Scientist: The target is the actinorhodin polyketide synthase from Streptomyces, possibly just one domain of it: MNEFSLDRLKQLLQECGEQDESVDIDLSGNIDDVAFDDLGIDSLALFNIFVMIEREYSVGLSYDVGIEAETPSQLVQVVGRAIAAAAHGKP

The starting antibody Fv, numbered sequentially along each chain, is: VH: QVQLVQSGGEVKKPGASVKVSCKASGYTFTDGRISWVRQAPGQGLEWMGWIKPRRGRTNYEQKFQGRVTMTTDTSTGTAYMELRSLTSDDTAVYYCARDPGNFRNPEAARVLVVWGQGTTVTVSS VL: DIQLTQSPDSLAVSLGERATINCKSSQSLLHSNLELNLLAWYQQKPGQPPKLLIYWASSLASGVPDRFSGSGSGTDFTLTISSLQAEDVAVYYCQQIRSGRQTFGGGTKVDIK

Colleague: All structures and effects here come from computation, and none from experiment.

Scientist: What does heavy-chain Arg104Val + light-chain Asn33Asp do?

Colleague: Predicted affinity falls sharply, and no reliable pose emerges. Originally, heavy-chain Arg104 rests on target Ile67, while light-chain Asn33 hydrogen-bonds to target Asn48 and Arg55. Aspartate lacks asparagine's side-chain donor and brings negative charge to an acidic target, but without a pose the cause is uncertain. The starting design remains the reference.

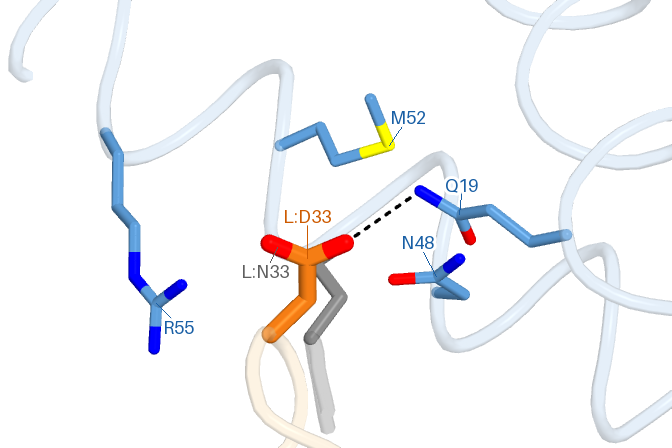
Light-chain Asn33Asp near target Asn48 and Arg55, with the old side chain gray, the new one orange and target residues blue. Dashes in these pictures mark polar contacts in a single prediction; a bond that most other predictions lack is treated as absent in the text.

Scientist: And heavy-chain Asn102Asp + Arg110Lys?

Colleague: That ranks worse. In CDR-H3, Arg110 forms salt bridges with target Asp20 and Asp42 and lies against Ser22 and Leu44. Lysine keeps only the Asp42 bridge, plausibly because it lacks arginine's broad, forked tip. Heavy-chain residue 102 trades a backbone hydrogen bond to target Ser43 for contact with Tyr63, so either change could be responsible.

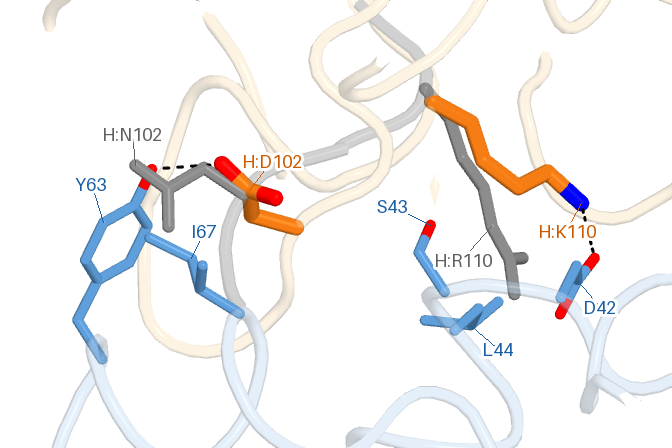
Heavy-chain Asn102Asp + Arg110Lys near target Asp42, Ser43 and Tyr63, with the old binder overlaid on the new pose.

Scientist: What about light-chain Leu36Phe + Arg98Trp?

Colleague: Predicted affinity is lower. Leu36 only grazes target Leu44 and Phe47, and Arg98 skirts the target's acidic stretch from Gln19 to Ser22. Neither aromatic replacement gains a firm contact. Removing positive charge there may hurt, though the contacts explain little.

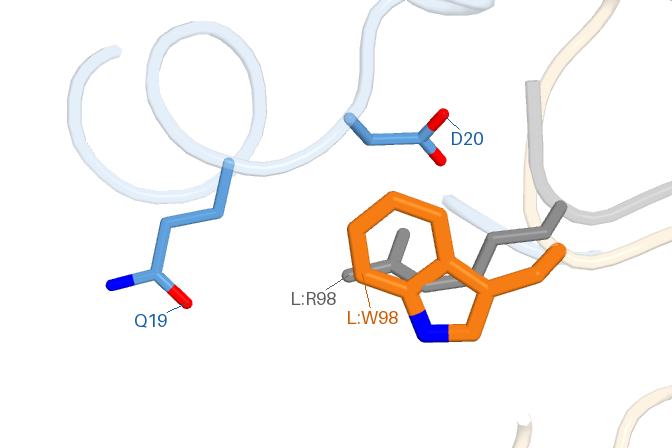
Light-chain Arg98Trp beside target Gln19 and Asp20.

Scientist: How does heavy-chain Asn105Phe + light-chain Asn33Trp fare?

Colleague: It comes out far behind in the prediction, with no trustworthy pose. Heavy-chain Asn105 only brushes target Ser43 and Tyr63, whereas light-chain Asn33 bonds to target Asn48 and Arg55. Tryptophan may be too bulky for that polar site, but its effect can't be separated from the phenylalanine's.

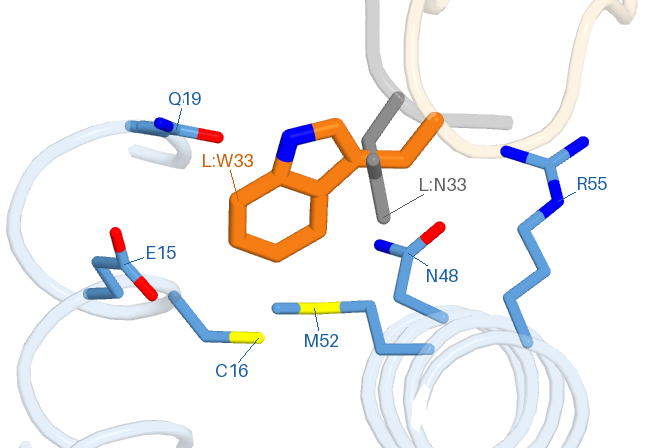
Light-chain Asn33Trp near target Gln19, Asn48, Met52 and Arg55.

Scientist: Suppose we take heavy-chain Arg54Gln + light-chain Arg98Lys.

Colleague: Predicted affinity is about the same. In CDR-H2, residue 54 exchanges salt bridges with target Asp37 and Asp38 for a hydrogen bond to Glu70, which may compensate. Light-chain Lys98 stays positive and peripheral. The reference stands.

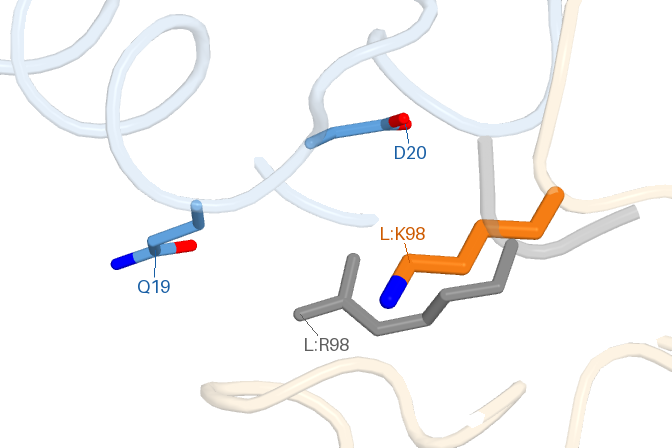
Light-chain Arg98Lys beside target Gln19 and Asp20.

Scientist: What happens with heavy-chain Phe103Arg + light-chain Gly100Arg?

Colleague: Predicted affinity rises, making this the reference. Heavy-chain residue 103 gives up packing on target Leu46 but keeps its Ile67 contact and backbone hydrogen bond to Tyr63. In CDR-L3, where glycine hardly reached the target, Arg100 lies against target Asp24 and forms a salt bridge. Heavy-chain Lys52 and light-chain Arg98 also gain hydrogen bonds. Both arginines plausibly suit the acidic surface.

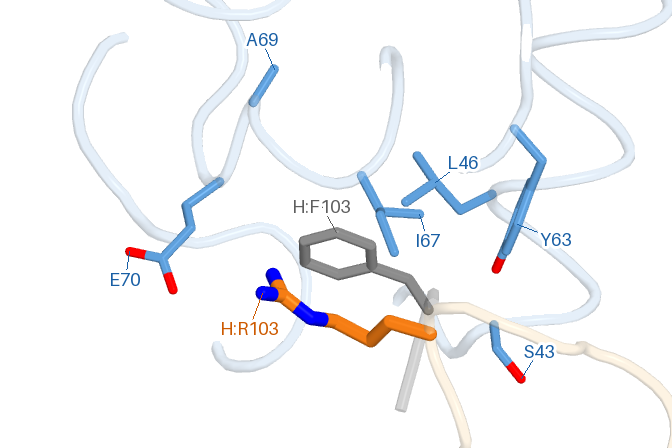
Heavy-chain Phe103Arg near target Leu46, Tyr63, Ile67 and Glu70.

Scientist: And heavy-chain Lys52Asn + Asn105Asp with light-chain Ile97Val + Gln102Trp?

Colleague: The modelled interface improves, and all four carry forward. Heavy-chain Asn52 hydrogen-bonds to target Asp37, replacing lysine's salt bridge and bond to the backbone. Light-chain Trp102 hydrogen-bonds to target Ser22, where glutamine had no lasting contact. Heavy-chain Asp105 and light-chain Val97 make little or no contact. Elsewhere, heavy-chain Arg33 gains a salt bridge to target Asp42, and light-chain Arg100 a backbone bond to target Glu21. No single change can take the credit.

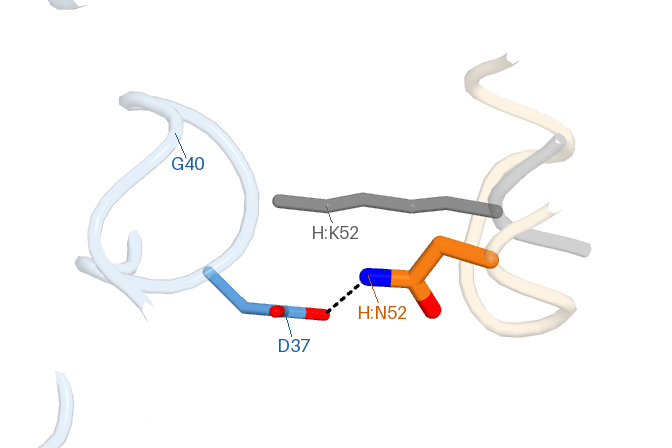
Heavy-chain Lys52Asn beside target Asp37 and Gly40.

Scientist: What comes of heavy-chain Pro106Leu + Arg110His?

Colleague: Predicted affinity falls steeply. Leu106 keeps proline's contacts with target Ser43, Phe47 and Tyr63 and adds Leu44, but may loosen the loop by removing the rigid ring. His110 hydrogen-bonds to target Ser22 and Asp42, yet the salt bridges to Asp20 and Asp42 are gone. A shorter, mostly neutral side chain probably serves those carboxylates poorly.

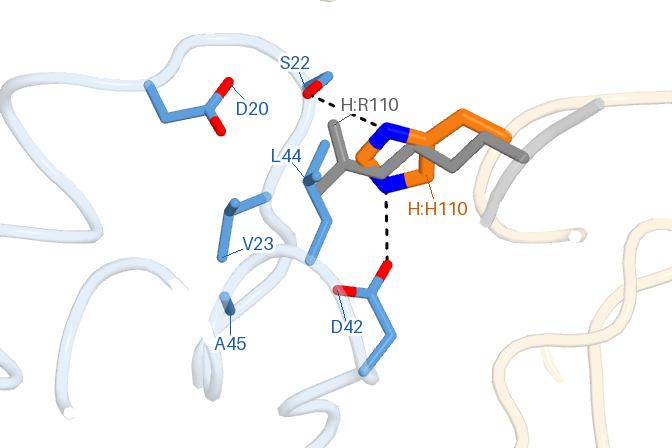
Heavy-chain Arg110His among target Asp20, Ser22, Asp42 and Leu44.

Scientist: How about heavy-chain Pro100Gly + Arg104Tyr with light-chain Glu35Gly + Trp102Arg?

Colleague: It ranks about level, so the reference is unchanged. Heavy-chain Tyr104 packs against target Ile67, which arginine now only skims. Against that, light-chain residue 102 loses its bond to target Ser22, and heavy-chain Arg33 its bridge to target Asp42. Both glycines replace residues with little or no contact. Gains and losses may cancel.

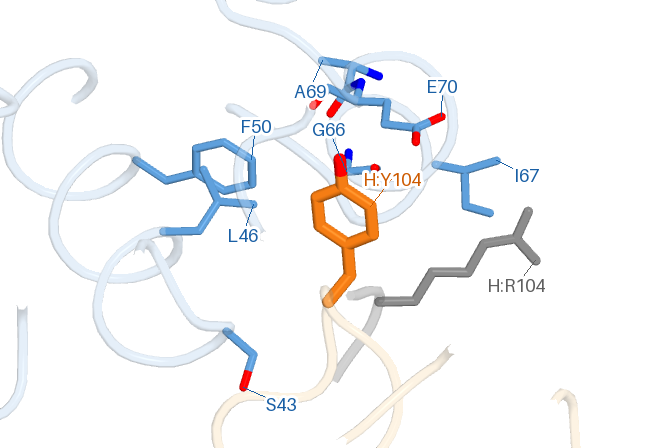
Heavy-chain Arg104Tyr near target Leu46, Phe50 and Ile67, with the old binder overlaid on the new pose.

Scientist: And heavy-chain Asn102Trp + light-chain Leu38Tyr?

Colleague: It ranks worse, despite new contacts. Heavy-chain Trp102 lies against target Asp42 and Ser43 and bonds through its backbone to Tyr63, where asparagine only brushed Ser43. Light-chain Tyr38 keeps the target Leu44 contact and adds a hydrogen bond to Asp20. However, heavy-chain Arg103 and light-chain His31 and Arg98 lose contacts, suggesting the larger rings displace their neighbours.

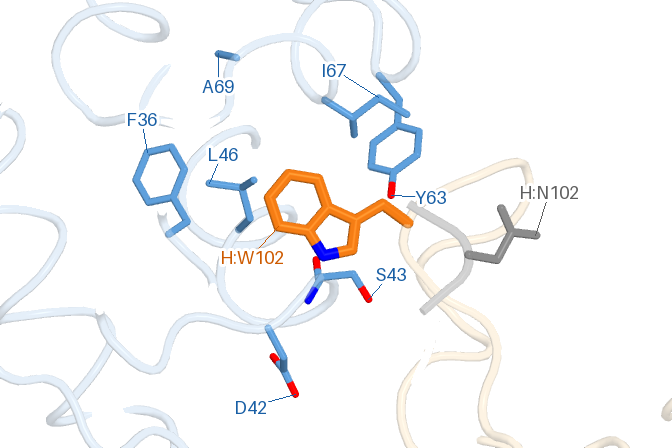
Heavy-chain Asn102Trp near target Asp42, Ser43 and Tyr63.

Scientist: What does heavy-chain Arg55Val + Arg103Tyr + Arg104Asn + Arg110Gln give?

Colleague: Predicted affinity is much lower. Val55 still touches target Asp38, without the salt bridge, and Gln110 cannot replace the bridges to target Asp20 and Asp42. Tyr103 abandons the hydrogen bonds to target Tyr63 and Ile67, settling near Phe47 and Phe50, while Asn104 rests on Tyr63. Stripping so much positive charge probably matters against this acidic surface.

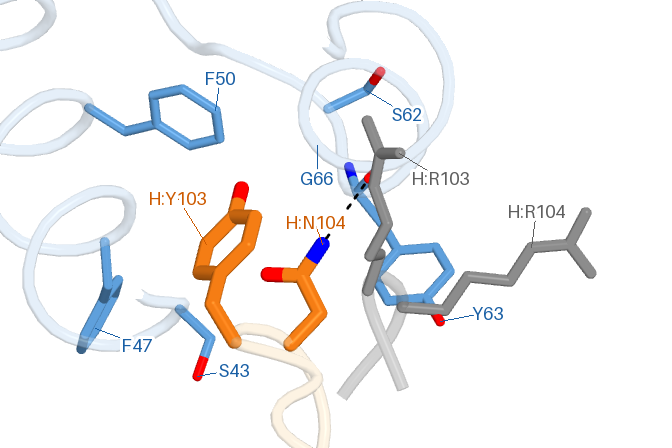
Heavy-chain Arg103Tyr + Arg104Asn near target Phe47, Phe50 and Tyr63, with the old binder overlaid on the new pose.

Scientist: What about heavy-chain Ala109Gly + light-chain Leu34Phe?

Colleague: The modelled interface deteriorates markedly. Without its methyl group, heavy-chain residue 109 no longer meets target Leu44. In CDR-L1, Leu34 fits against target Leu44, Phe47, Asn48 and Val51, and phenylalanine misses Val51. Light-chain Arg100 and Trp102 lose hydrogen bonds too. This largely hydrophobic patch seems sensitive to side-chain shape.

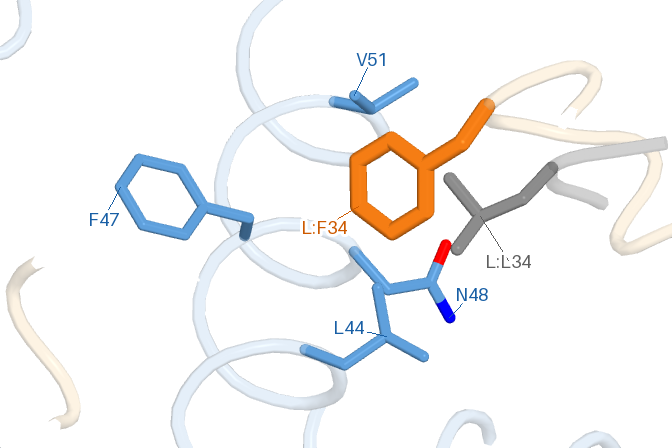
Light-chain Leu34Phe against target Leu44, Phe47, Asn48 and Val51.

Scientist: And heavy-chain Arg55Ser + Arg103Leu with light-chain Arg98Asp + Trp102Phe?

Colleague: That ranks far worse. Heavy-chain Ser55 loses the salt bridge to target Asp38, and heavy-chain Leu103 the bonds to target Tyr63 and Ile67. Light-chain Asp98 drops arginine's bonds to target Gln19 and Ser22 and puts negative charge near Asp20. Light-chain Phe102 lacks the ring NH with which tryptophan could bond to target Ser22. Any of these may contribute.

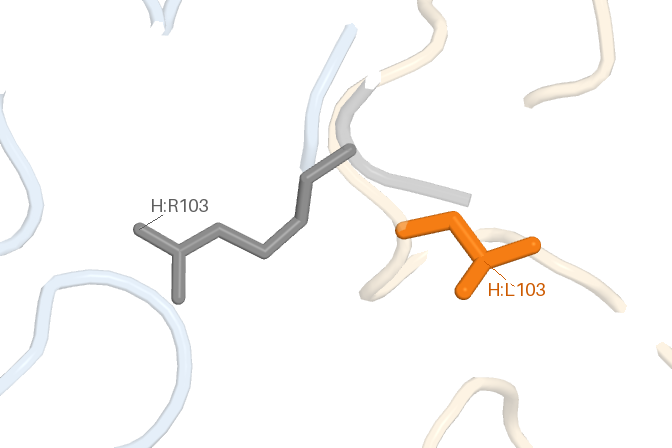
Heavy-chain Arg103Leu, with the old binder overlaid on the new pose and no target residue near enough to draw.

Scientist: How does light-chain Glu35Gly + Leu36Ile do?

Colleague: It comes out ahead in the prediction and becomes the reference. Ile36 sits against target Leu44, which leucine only grazed, so branching nearer the backbone may fit better. Residue 35 has no stable contact either way, though removing its negative charge or freeing the loop could help. Glu35Gly also appeared in a design that ranked level, but never alone.

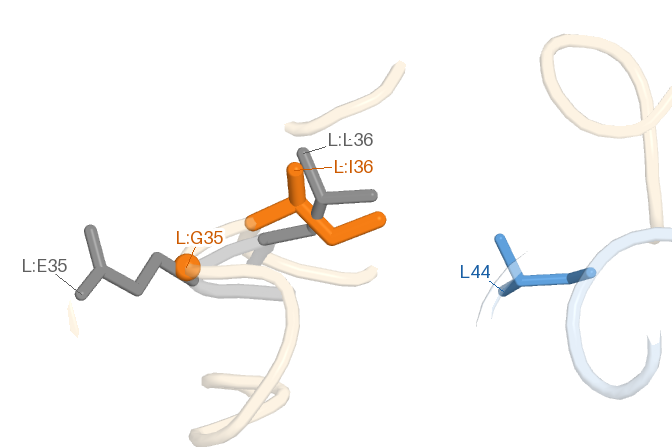
Light-chain Glu35Gly + Leu36Ile near target Leu44.

Scientist: What follows from heavy-chain Arg57Thr + Ala109Lys?

Colleague: Predicted affinity falls a long way. Residue 57 is marginal before and after, but Lys109 loses alanine's contact with target Leu44. A long, charged side chain probably doesn't fit there. The surrounding contacts rearrange, with heavy-chain Asn52 losing its bond to target Asp37, and heavy-chain Gly101 its backbone bond to target Ser43.

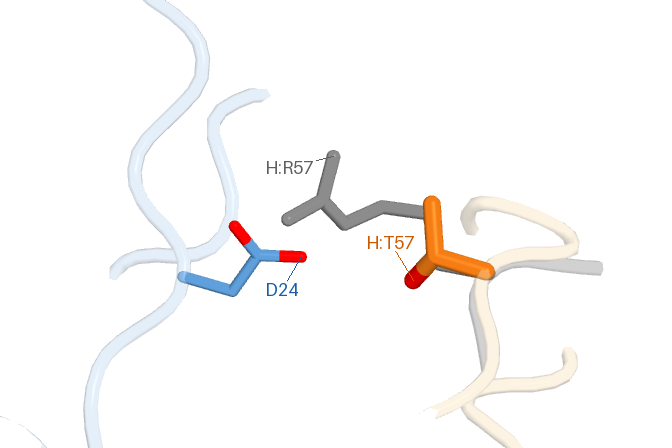
Heavy-chain Arg57Thr near target Asp24, with the old binder overlaid on the new pose.

Scientist: And heavy-chain Arg57Asn + light-chain Arg100Asn?

Colleague: Predicted affinity is lower. Heavy-chain Asn57 gains a hydrogen bond to target Asp24, but light-chain residue 100 forfeits its salt bridge to that aspartate and lies against target Glu21 instead. A neutral bond may be a poor substitute for the charge pair. Heavy-chain Asn52 also lets go of target Asp37.

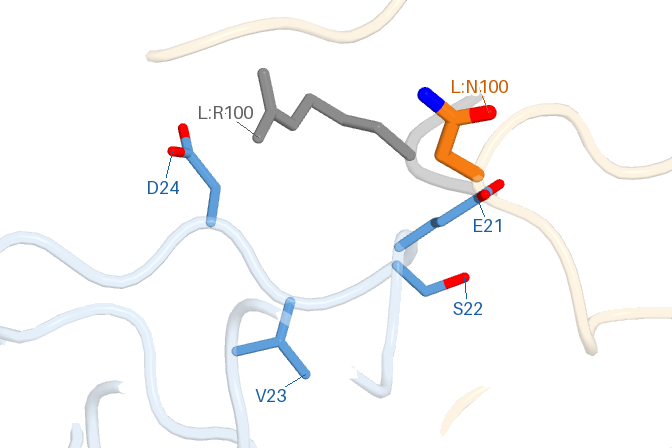
Light-chain Arg100Asn beside target Glu21, Ser22 and Asp24.

Scientist: What about heavy-chain Arg103Tyr + light-chain Ser99Arg?

Colleague: It comes out behind in the prediction. Heavy-chain Tyr103 moves to target Asp37, leaving arginine's hydrogen bonds to Tyr63 and the Ile67 backbone. Light-chain Arg99 gains a salt bridge to target Glu21 but loses serine's backbone bond to Ser22. An extra charge pair apparently doesn't offset those losses.

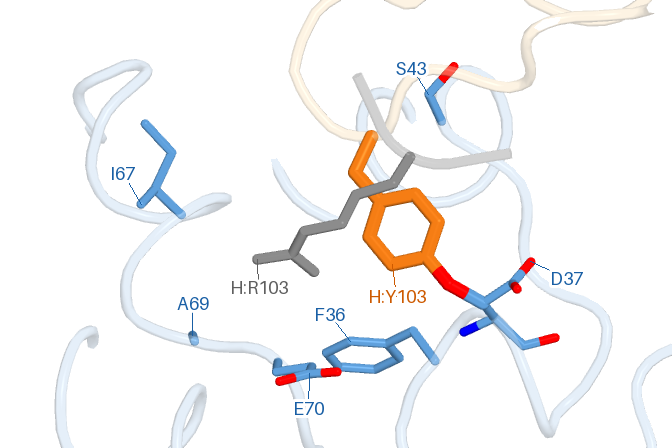
Heavy-chain Arg103Tyr near target Asp37, Ile67 and Glu70.

Scientist: And heavy-chain Arg55Asn + Arg57Ile?

Colleague: Predicted affinity is higher, so this becomes the reference. Asn55 replaces the salt bridge to target Asp38 with hydrogen bonds to Asp38 and the Asp37 backbone, which neither valine nor serine made. Ile57 packs against target Asp38, where arginine barely engaged. Close fit may matter more than charge here, although the two changes aren't separated.

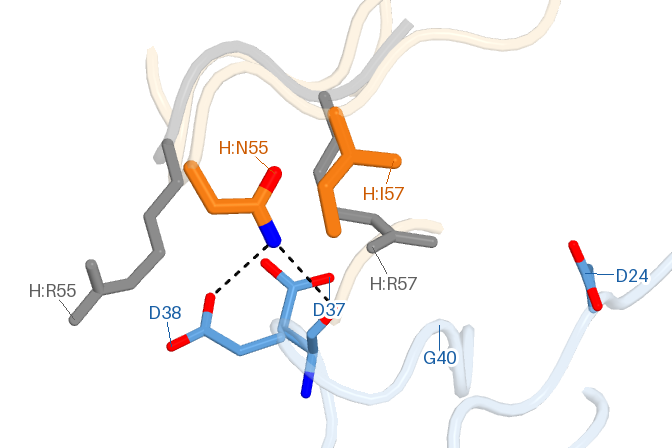
Heavy-chain Arg55Asn + Arg57Ile near target Asp24, Asp37 and Asp38.

Scientist: Which design is best overall?

Colleague: That one, which ranks far better than the start and has a confidently predicted interface. It carries heavy-chain Lys52Asn + Arg55Asn + Arg57Ile + Phe103Arg + Asn105Asp and light-chain Glu35Gly + Leu36Ile + Ile97Val + Gly100Arg + Gln102Trp.

Its sequence is: VH: QVQLVQSGGEVKKPGASVKVSCKASGYTFTDGRISWVRQAPGQGLEWMGWINPRNGITNYEQKFQGRVTMTTDTSTGTAYMELRSLTSDDTAVYYCARDPGNRRDPEAARVLVVWGQGTTVTVSS VL: DIQLTQSPDSLAVSLGERATINCKSSQSLLHSNLGINLLAWYQQKPGQPPKLLIYWASSLASGVPDRFSGSGSGTDFTLTISSLQAEDVAVYYCQQVRSRRWTFGGGTKVDIK

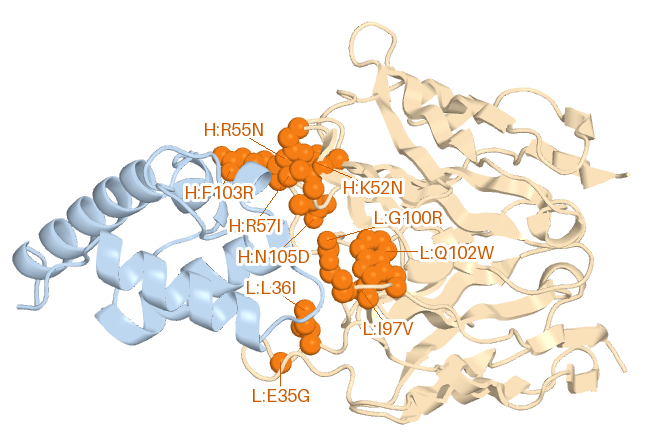
The final complex, with the target pale blue, the binder pale orange and side chains that differ from the start as orange spheres.

Scientist: So what does this target want from a binder?

Colleague: The predictions favor a snug hydrophobic centre ringed by partners for the target's acids, though every inference rests on combined changes. Target Leu44, Phe47, Val51 and Tyr63 are covered by compact nonpolar side chains: heavy-chain Pro106 and Ala109, and light-chain Leu34, Ile36 and Leu38.

Around them, arginine suits heavy-chain 110 facing target Asp20 and Asp42, heavy-chain 33 facing Asp42, heavy-chain 103 reaching Glu70 and the Ile67 backbone, and light-chain 100 facing Asp24. At target Asp37 and Asp38, the best design uses short hydrogen-bonding side chains, heavy-chain Asn52 and Asn55, supported by Arg54 and Ile57. Light-chain Asn33 pairs with target Asn48 and Arg55, while light-chain Trp102 and the CDR-L3 backbone hold target Ser22.

The predictions argue against replacing light-chain Asn33 or heavy-chain Arg110, resizing heavy-chain Ala109, crowding the centre with aromatic rings, or stripping out the arginines that anchor the rim. A new contact appears worthwhile mainly when the key contacts around it survive.